The target is S-adenosylmethionine decarboxylase proenzyme from Desulfobacterales.

Target sequence: MNSHEAVTQLNIDCYGCGGDLNNKDQIVRIAERAAKQVGATVLGSGSVSYPARGITAVVFLAESHILVSTYPEYRYAIVEIFMCNSQADPGECWTYLYDYLQPAQISINKEVHYVGNGNGLVLNKASRHIES

Starting binder sequence: RRPIRELKRRRAERTLEFLMVLFRNFGGRGGDDDDFDFDADDFDNADLDFSFYSSNRSAFLRRVRQARRYYRRRLRRLAR

Here is the predicted structure of the unmutated complex.
Amino acid sequence: MNSHEAVTQLNIDCYGCGGDLNNKDQIVRIAERAAKQVGATVLGSGSVSYPARGITAVVFLAESHILVSTYPEYRYAIVEIFMCNSQADPGECWTYLYDYLQPAQISINKEVHYVGNGNGLVLNKASRHIES
Amino acid sequence: RRPIRELKRRRAERTLEFLMVLFRNFGGRGGDDDDFDFDADDFDNADLDFSFYSSNRSAFLRRVRQARRYYRRRLRRLAR
């Protein structure tokens, strides 16, 4: 890892999800597997579920995290993936969650944060709406 | 039937509360004991699960603290 790092933040709204939005253990497992498959180091995770009211799962990585929040009553989920670009592709990570959540439509917002030579992060991306 | 913005706000609150519980569970102590103001009843009937895989506890807690700060800022934005 060199002194010029960038963190990509994908924020994905998932609509009409056909997957099981109440199974926090499976969602954590998938998020951890996704991170490992793309080369990220998993430090730990946490999850909470409320019967029929959804779950929140967070997987912590060496430099970032993945969060999944579900709303089964609306068949809706929010996925937030933060990854260092030099180590992992958050888009590849997202495909594992996509396969599980099976959304009918998604909206992706991508932000890239640069850490250049001590100058701090510069926010630099626009939202994209992508139908699946 | 709530607006999508209110749904995101409610989830951000729950996420922040969840991260505070996680932080304390692994022995994290912030400077502010009173920033832990969630109602324990919010977790009634909740199934909480935590896993820690790294030997570097400080790195893990630093990531949890950073996530807490992110969701605190997000909650403030959603409250406007």
């Amino acid at each position: 890892m060199n002194s010029h790092e960038a963190v990509t933040q994908l924020n994905i709204d998932c609509y009409g999800c056909g997957g099981d939005l109440n199974n926090k253990d499976q969602i954590v497992r998938i998020a951890e597997r996704a991170a490992k498959q793309v080369g990220a180091t998993v430090l730990g995770s946490g999850s909470v579920s409320y019967p029929a009211r959804g779950i929140t799962a967070v997987v912590f990585l060496a430099e970032s995290h993945i969060l999944v929040s579900t709303y089964p009553e609306y068949r809706y989920a929010i996925v937030e993936i933060f990854m260092c670009n030099s180590q992992a592709d958050p888009g590849e990570c997202w495909t594992y969650l996509y396969d599980y959540l099976q959304p009918a439509q998604i909206s992706i917002n991508k932000e890239v944060h640069y850490v250049g030579n001590g100058n701090g992060l510069v926010l630099n991306k626009a939202s994209r709406h992508i139908e699946s | 039937r709530r607006p999508i913005r209110e749904l995101k706000r409610r989830r951000a609150e729950r996420t922040l509360e969840f991260l505070m519980v996680l932080f304390r569970n692994f022995g994290g102590r912030g400077g502010d004991d009173d920033d832990f103001d969630f109602d324990a009843d919010d977790f009634d009937n909740a199934d909480l699960d935590f896993s820690f895989y790294s030997s570097n506890r400080s790195a893990f807690l630093r990531r949890v603290r950073q996530a807490r700060r992110y969701y605190r800022r997000r909650l403030r934005r959603l409250a406007r």

All structures and binding effects described here are computed predictions, and none has been measured.

## Step 1: position 4

Ile4→Arg, in the binder's N-terminal loop, is predicted to be advantageous. Isoleucine rests against target Tyr76, whereas arginine finds no lasting partner. Binder Arg14 gains a hydrogen bond to target Ser69, but the local contacts do not explain the improvement. This variant becomes the parent.

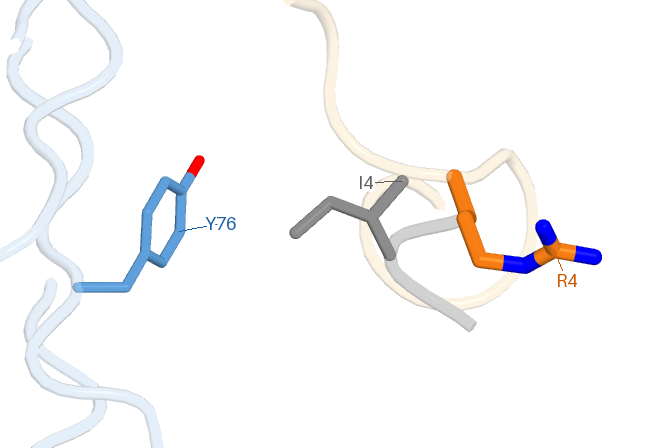
Ile4→Arg beside target Tyr76, with the old side chain gray, the new one orange and target residues blue. The close-ups each come from a single predicted structure, whose polar contacts are dashed; the text goes by what most predictions agree on, which may be fewer bonds.

## Step 2: positions 11 and 45

Arg11→His/Asn45→Val gives a better predicted binder. In the first helix, Arg11's salt bridge to target Asp13 gives way to histidine hydrogen bonds with target Ser69 and Glu80, while binder Lys8 picks up Asp13. Loop residue Val45 settles against target Val48 and Tyr50, a greasy patch that asparagine does not use. Either substitution could be responsible, and both are carried forward.

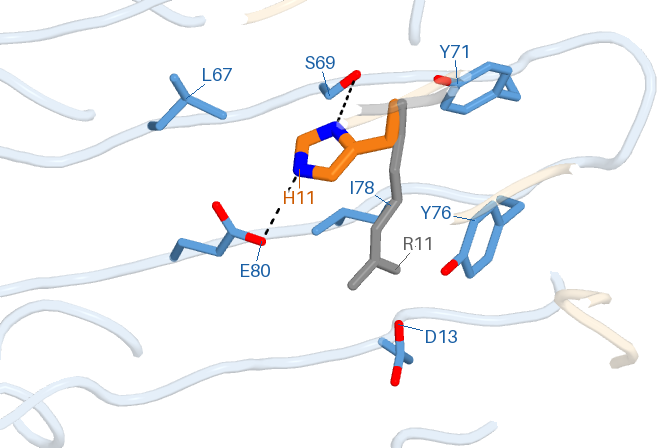
Arg11→His with target Asp13, Ser69, Tyr71, Ile78 and Glu80.

## Step 3: positions 1, 44 and 47

The predicted effect of Arg1→His/Asp44→Ile/Asp47→Gln is negative. Binder positions 1 and 44 have little contact to lose. On the binder's strand, Gln47 keeps the backbone pairing with target Ser49 but loses aspartate's salt bridge to target Lys24. The missing charge is a plausible cause, though it is not tested alone.

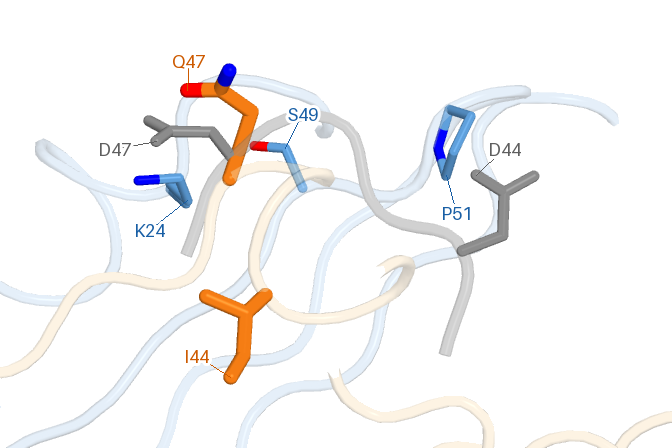
Asp47→Gln and Asp44→Ile near target Lys24, Ser49 and Pro51.

## Step 4: positions 14, 18 and 64

Arg14→Tyr/Phe18→Arg/Val64→Ile is predicted to be severely damaging, and the complex can no longer be modelled reliably. In the parent, binder Arg14 hydrogen-bonds to target Ser69 and Thr70, Phe18 covers the sheet around target Val48 and Val58, and Val64 meets target Phe60. Losing those bonds or putting a charge on that nonpolar surface could each be costly.

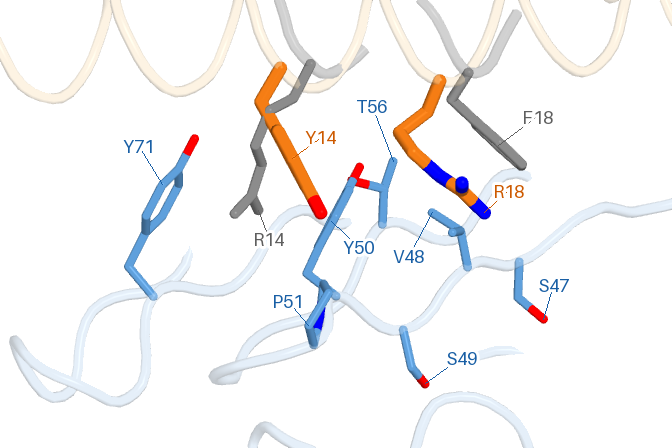
Arg14→Tyr and Phe18→Arg laid onto the parent's pose, near target Val48, Tyr50, Thr56 and Tyr71.

## Step 5: positions 53, 54 and 73

With Tyr53→Leu/Ser54→Trp/Arg73→Tyr, the design is expected to be a weaker binder. Binder Tyr53 hydrogen-bonds to target Glu32, which leucine's side chain cannot do, and its backbone pairing moves from target Leu43 to Ser45. Trp54 only grazes the target, and position 73 is peripheral. The loop after the binder's strand seems to lose its hold.

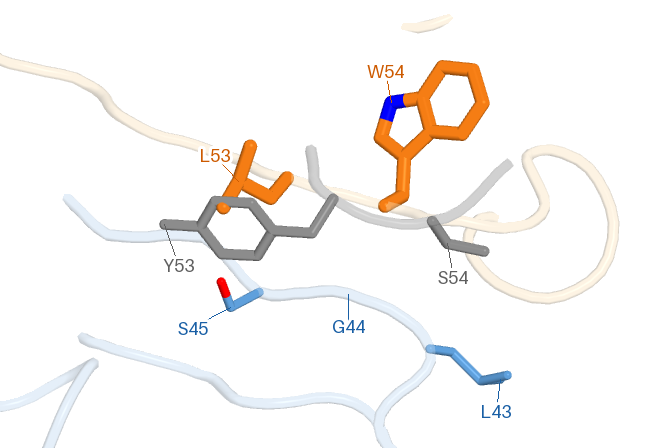
Tyr53→Leu and Ser54→Trp near target Leu43, Gly44 and Ser45, with the parent laid onto the new pose.

## Step 6: positions 19, 46 and 62

Leu19→Tyr/Ala46→Leu/Arg62→Ser makes a much poorer predicted binder. Binder Tyr19 makes fuller contact with target Val58 and Phe60, but Leu46 loses alanine's backbone bond to target Ser49. Position 62 stays out of contact. A frayed strand pairing, crowding at position 19, or both may be responsible.

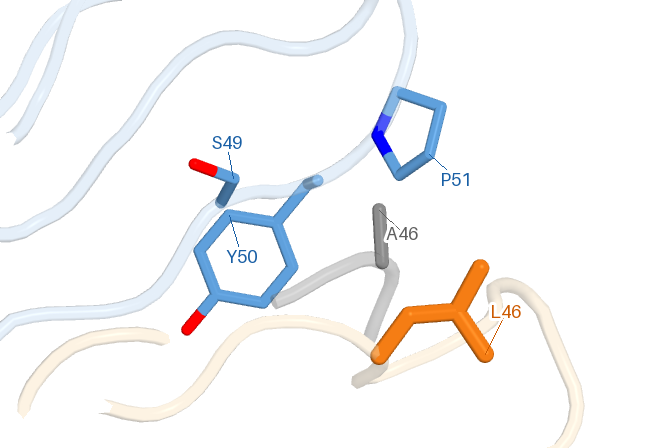
Ala46→Leu beside target Ser49, Tyr50 and Pro51.

## Step 7: positions 45 and 53

Val45→Thr/Tyr53→Trp is predicted to be tolerated, with no clear gain, so the parent stays. Binder Thr45 lets go of target Val48 and Tyr50. Trp53, like Leu53, pairs with target Ser45, but it retains the hydrogen bond to target Glu32 and the contact with Val42, Leu43 and Gly44. This suggests that an aromatic hydrogen-bond donor suits the site.

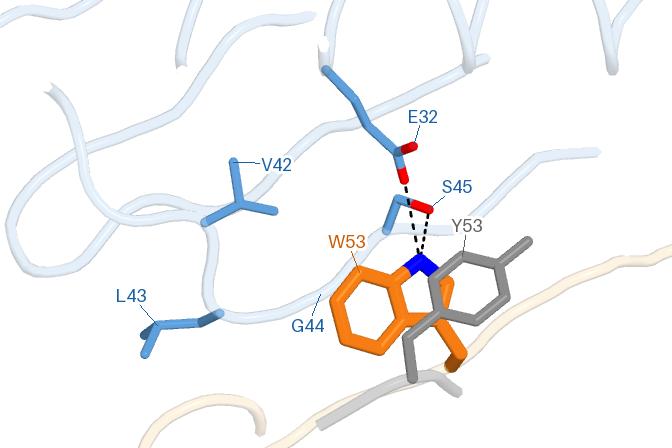
Tyr53→Trp near target Glu32, Val42, Leu43 and Ser45, with the parent laid onto the new pose.

## Step 8: positions 51, 70 and 71

Ser51→Asn/Tyr70→Trp/Tyr71→Ser is predicted to be damaging. Binder Asn51 loses the backbone bond to target Ser45. In the second helix, Trp70 still reaches target Phe82 but drops the hydrogen bond to Gln9, while Ser71 appears too short to replace tyrosine's bonds to target His65 and Glu80. Each position loses something, so the cause cannot be singled out.

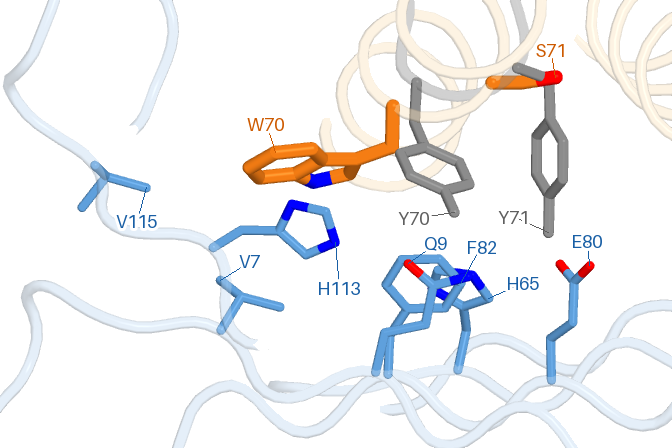
Tyr70→Trp and Tyr71→Ser with target Gln9, His65, Glu80, Phe82 and His113.

## Step 9: positions 47, 52 and 60

For Asp47→Glu/Phe52→Lys/Phe60→Gly, the predicted effect is strongly negative. Binder Glu47 keeps the charge yet loses both target Lys24 and Ser49, and Lys52 finds no partner. Glycine removes the binder ring that lies against target Leu43, Gly44 and Phe60, and may also loosen the second helix.

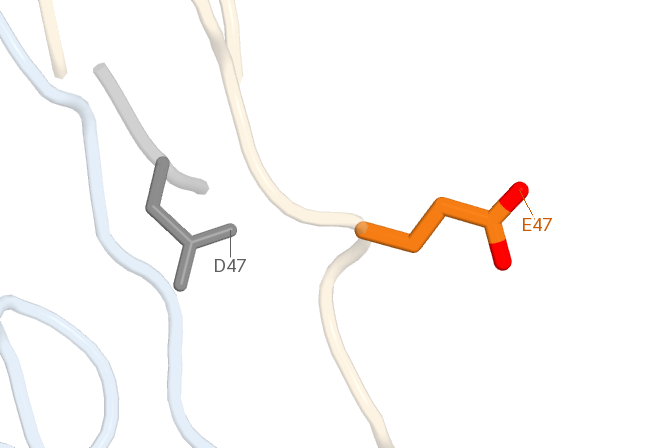
Asp47→Glu with the parent laid onto the new pose and no target residue close enough to draw.

## Step 10: position 19

Leu19→Phe is expected to give a weaker binder. The ring contacts target Val58, Phe60 and Leu67, where leucine makes only glancing contact. However, binder His11 and Ala46 lose packing against target Ser69 and Ser49, respectively. Extra bulk here may disturb the neighbouring fit, which would also agree with Tyr19 in step 6.

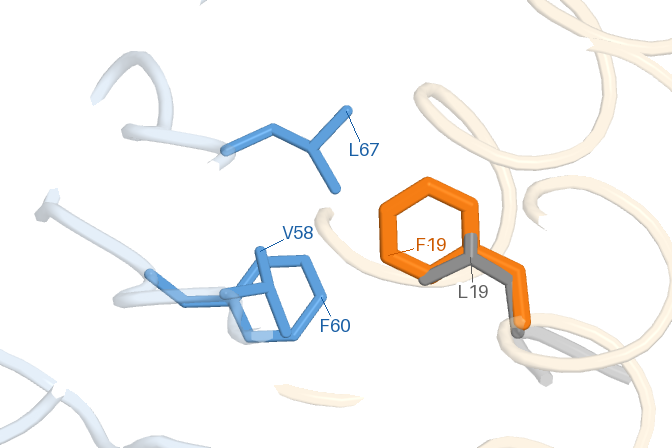
Leu19→Phe against target Val58, Phe60 and Leu67.

## Step 11: positions 7 and 45

Leu7→Trp/Val45→His is a poorer predicted binder than the parent. Binder Leu7 nestles among target Tyr71, Tyr74 and Tyr76, while tryptophan misses Tyr76. His45 leaves the target's Val48 and Tyr50. Binder His11 and Arg14 also lose contacts with target Ser69, hinting that the first helix sits less well.

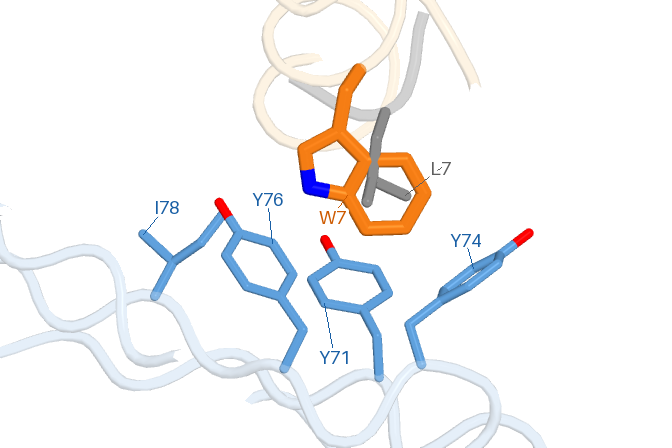
Leu7→Trp among target Tyr71, Tyr74, Tyr76 and Ile78.

## Step 12: positions 10 and 14

Arg10→Gln/Arg14→Tyr is predicted to be highly damaging and leaves no trustworthy binding pose. In the parent, binder Arg10 only skims target Tyr71, whereas Arg14 lies against target Tyr50 and Tyr71 and donates hydrogen bonds. Arg14→Tyr is shared with step 4, making it the likelier cause, although neither step isolates it.

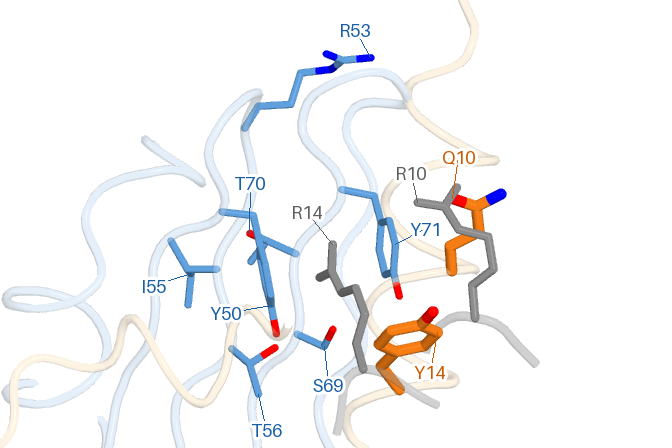
Arg14→Tyr and Arg10→Gln laid onto the parent's pose, near target Tyr50, Ser69, Thr70 and Tyr71.

## Step 13: positions 48, 49 and 73

The predicted effect of Leu48→Lys/Asp49→Asn/Arg73→Val is positive. Binder Asp49 sits close to the like-charged target Asp25; asparagine replaces that repulsion with a hydrogen bond and keeps the backbone pairing with target Ser47. Lys48 preserves the contact with target Val48, Val73 is out of contact, and binder Phe50 now meets target Gly46 and Val48. Charge relief is the simplest explanation, but the substitutions come together, and all enter the new parent.

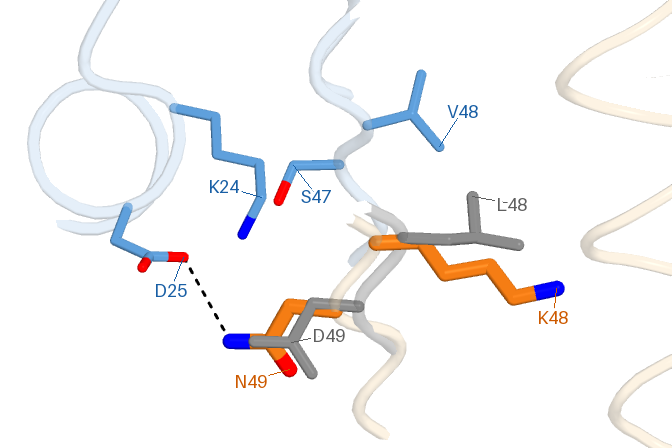
Asp49→Asn and Leu48→Lys with target Lys24, Asp25, Ser47 and Val48.

## Step 14: positions 8, 47 and 64

Lys8→Arg/Asp47→Asn/Val64→Ala is expected to be a much weaker binder. Binder Arg8 bridges target Glu80 as well as Asp13, but the pose shifts, and binder Leu7 and His11 lose their packing against target Tyr71. Asn47 gives up target Ser49 and the salt bridge to Lys24, while Ala64 still touches target Phe60. The added salt bridge apparently cannot offset these losses.

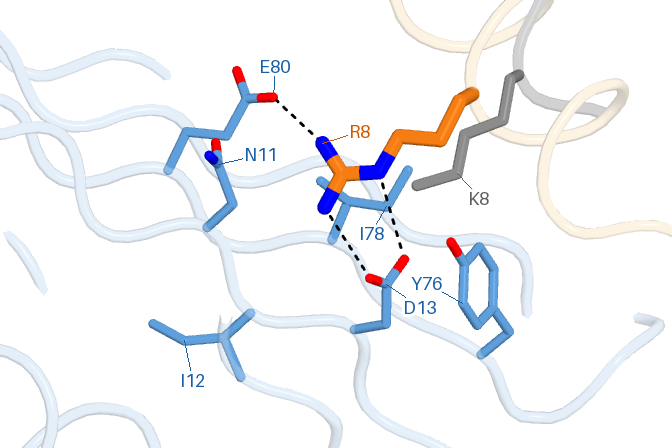
Lys8→Arg near target Asp13, Tyr76, Ile78 and Glu80.

## Step 15: position 63

Arg63→His is predicted to be neutral and is not carried forward. Both binder side chains lie against target Phe60, Ala62 and Glu63 and hydrogen-bond to the Ala62 backbone. Despite the nearby glutamate, this position seems not to need arginine's positive charge.

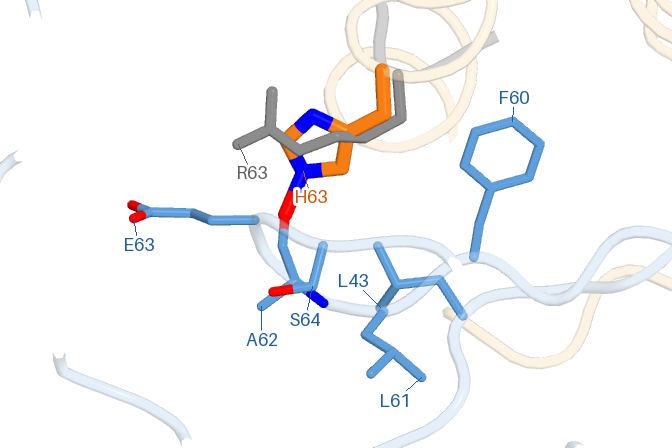
Arg63→His beside target Phe60, Ala62 and Glu63.

## Step 16: position 51

Ser51→Thr yields a far poorer predicted binder. Binder Ser51 pairs with the backbone of target Ser45, but threonine pairs with Ser47 and hydrogen-bonds to target Lys24. Binder Asn49 moves along to target Ser49, and binder Phe43 and Val45 leave target Val48. One added methyl group appears to slide the strand out of register by two residues.

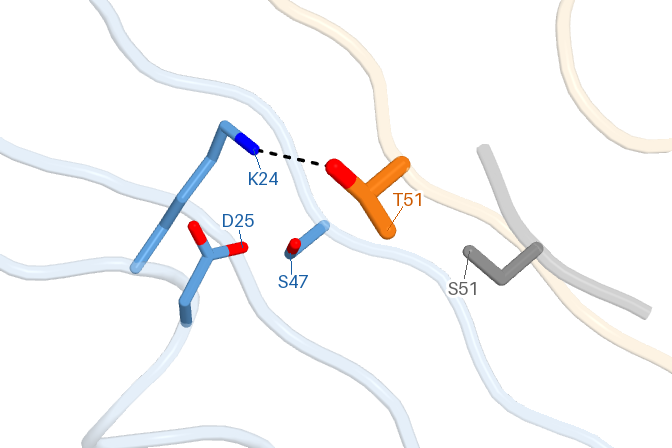
Ser51→Thr near target Lys24, Asp25 and Ser47, with the parent laid onto the new pose.

## Step 17: position 67

Ala67→Gln is predicted to be damaging. From the second helix, glutamine keeps alanine's contact with target Phe60, reaches target His65 and hydrogen-bonds to Glu80. Meanwhile, binder His11 loses its own bond to that glutamate, and binder Thr15 leaves target Leu67. The longer side chain probably competes with contacts the first helix already makes.

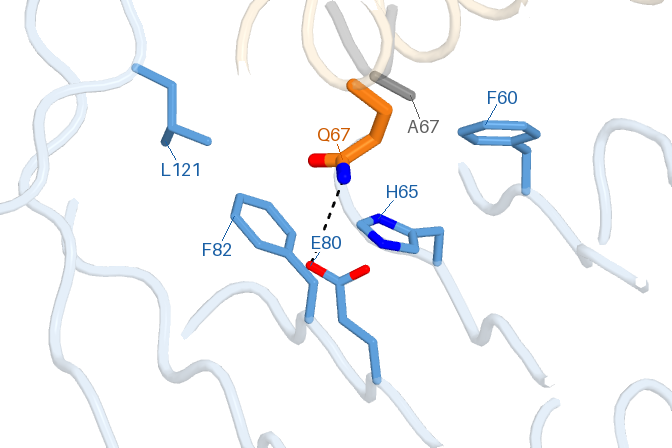
Ala67→Gln with target Phe60, His65, Glu80 and Phe82.

## Step 18: positions 46 and 70

Ala46→Glu/Tyr70→Arg has a large negative predicted effect. Binder Glu46 loses the backbone bond to target Ser49, which binder Asn49 takes up, suggesting a register slip like that in step 16. Arg70 stays against target Phe82 but loses tyrosine's hydrogen bond to Gln9. Either substitution could contribute.

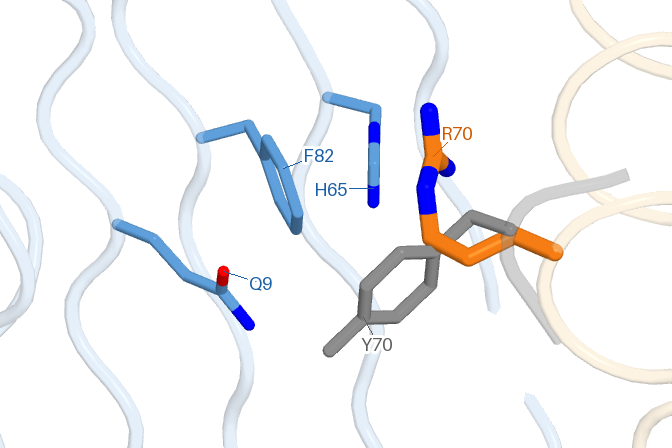
Tyr70→Arg near target Gln9, His65 and Phe82.

## What this target wants

The best design is the parent from step 13, carrying Ile4→Arg/Arg11→His/Asn45→Val/Leu48→Lys/Asp49→Asn/Arg73→Val. It is a far better predicted binder than the start, with a confidently modelled interface.

Final binder sequence: RRPRRELKRRHAERTLEFLMVLFRNFGGRGGDDDDFDFDADDFDVADKNFSFYSSNRSAFLRRVRQARRYYRVRLRRLAR

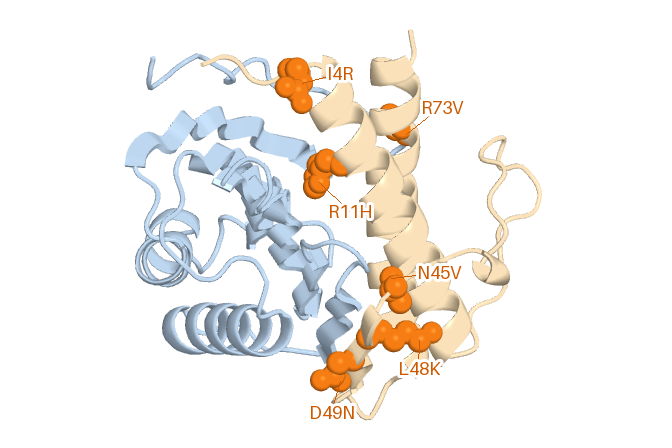
The final complex, with the target pale blue, the binder pale orange and side chains that differ from the start as orange spheres.

The predictions favor a binder strand paired in register with the target's Ser45 to Ser49 stretch. On the binder, that means serine at 51 and probably a small residue at 46. Charges should match their neighbours: the best design has Asp47 facing target Lys24 and neutral Asn49 facing target Asp25. Just past the strand, position 53 appears to need an aromatic donor for target Glu32.

In the binder's first helix, the favored pattern is Leu7 among the target's tyrosines, Lys8 by target Asp13, and His11 and Arg14 bonding around target Ser69. Binder Phe18, Leu19 and Leu22 cover the nonpolar sheet. The second helix contributes Phe60 and Val64 against target Phe60, a small Ala67, and tyrosines at 70 and 71 for target Gln9 and Glu80. Position 63 accepts arginine or histidine. Many of these preferences rest on combined substitutions and remain tentative.

The predictions argue against threonine at binder position 51, an aromatic ring at 19, glutamine at 67 and probably tyrosine at 14. On this surface, a side chain that adds contacts of its own can still lower predicted binding if it displaces those its neighbours already make.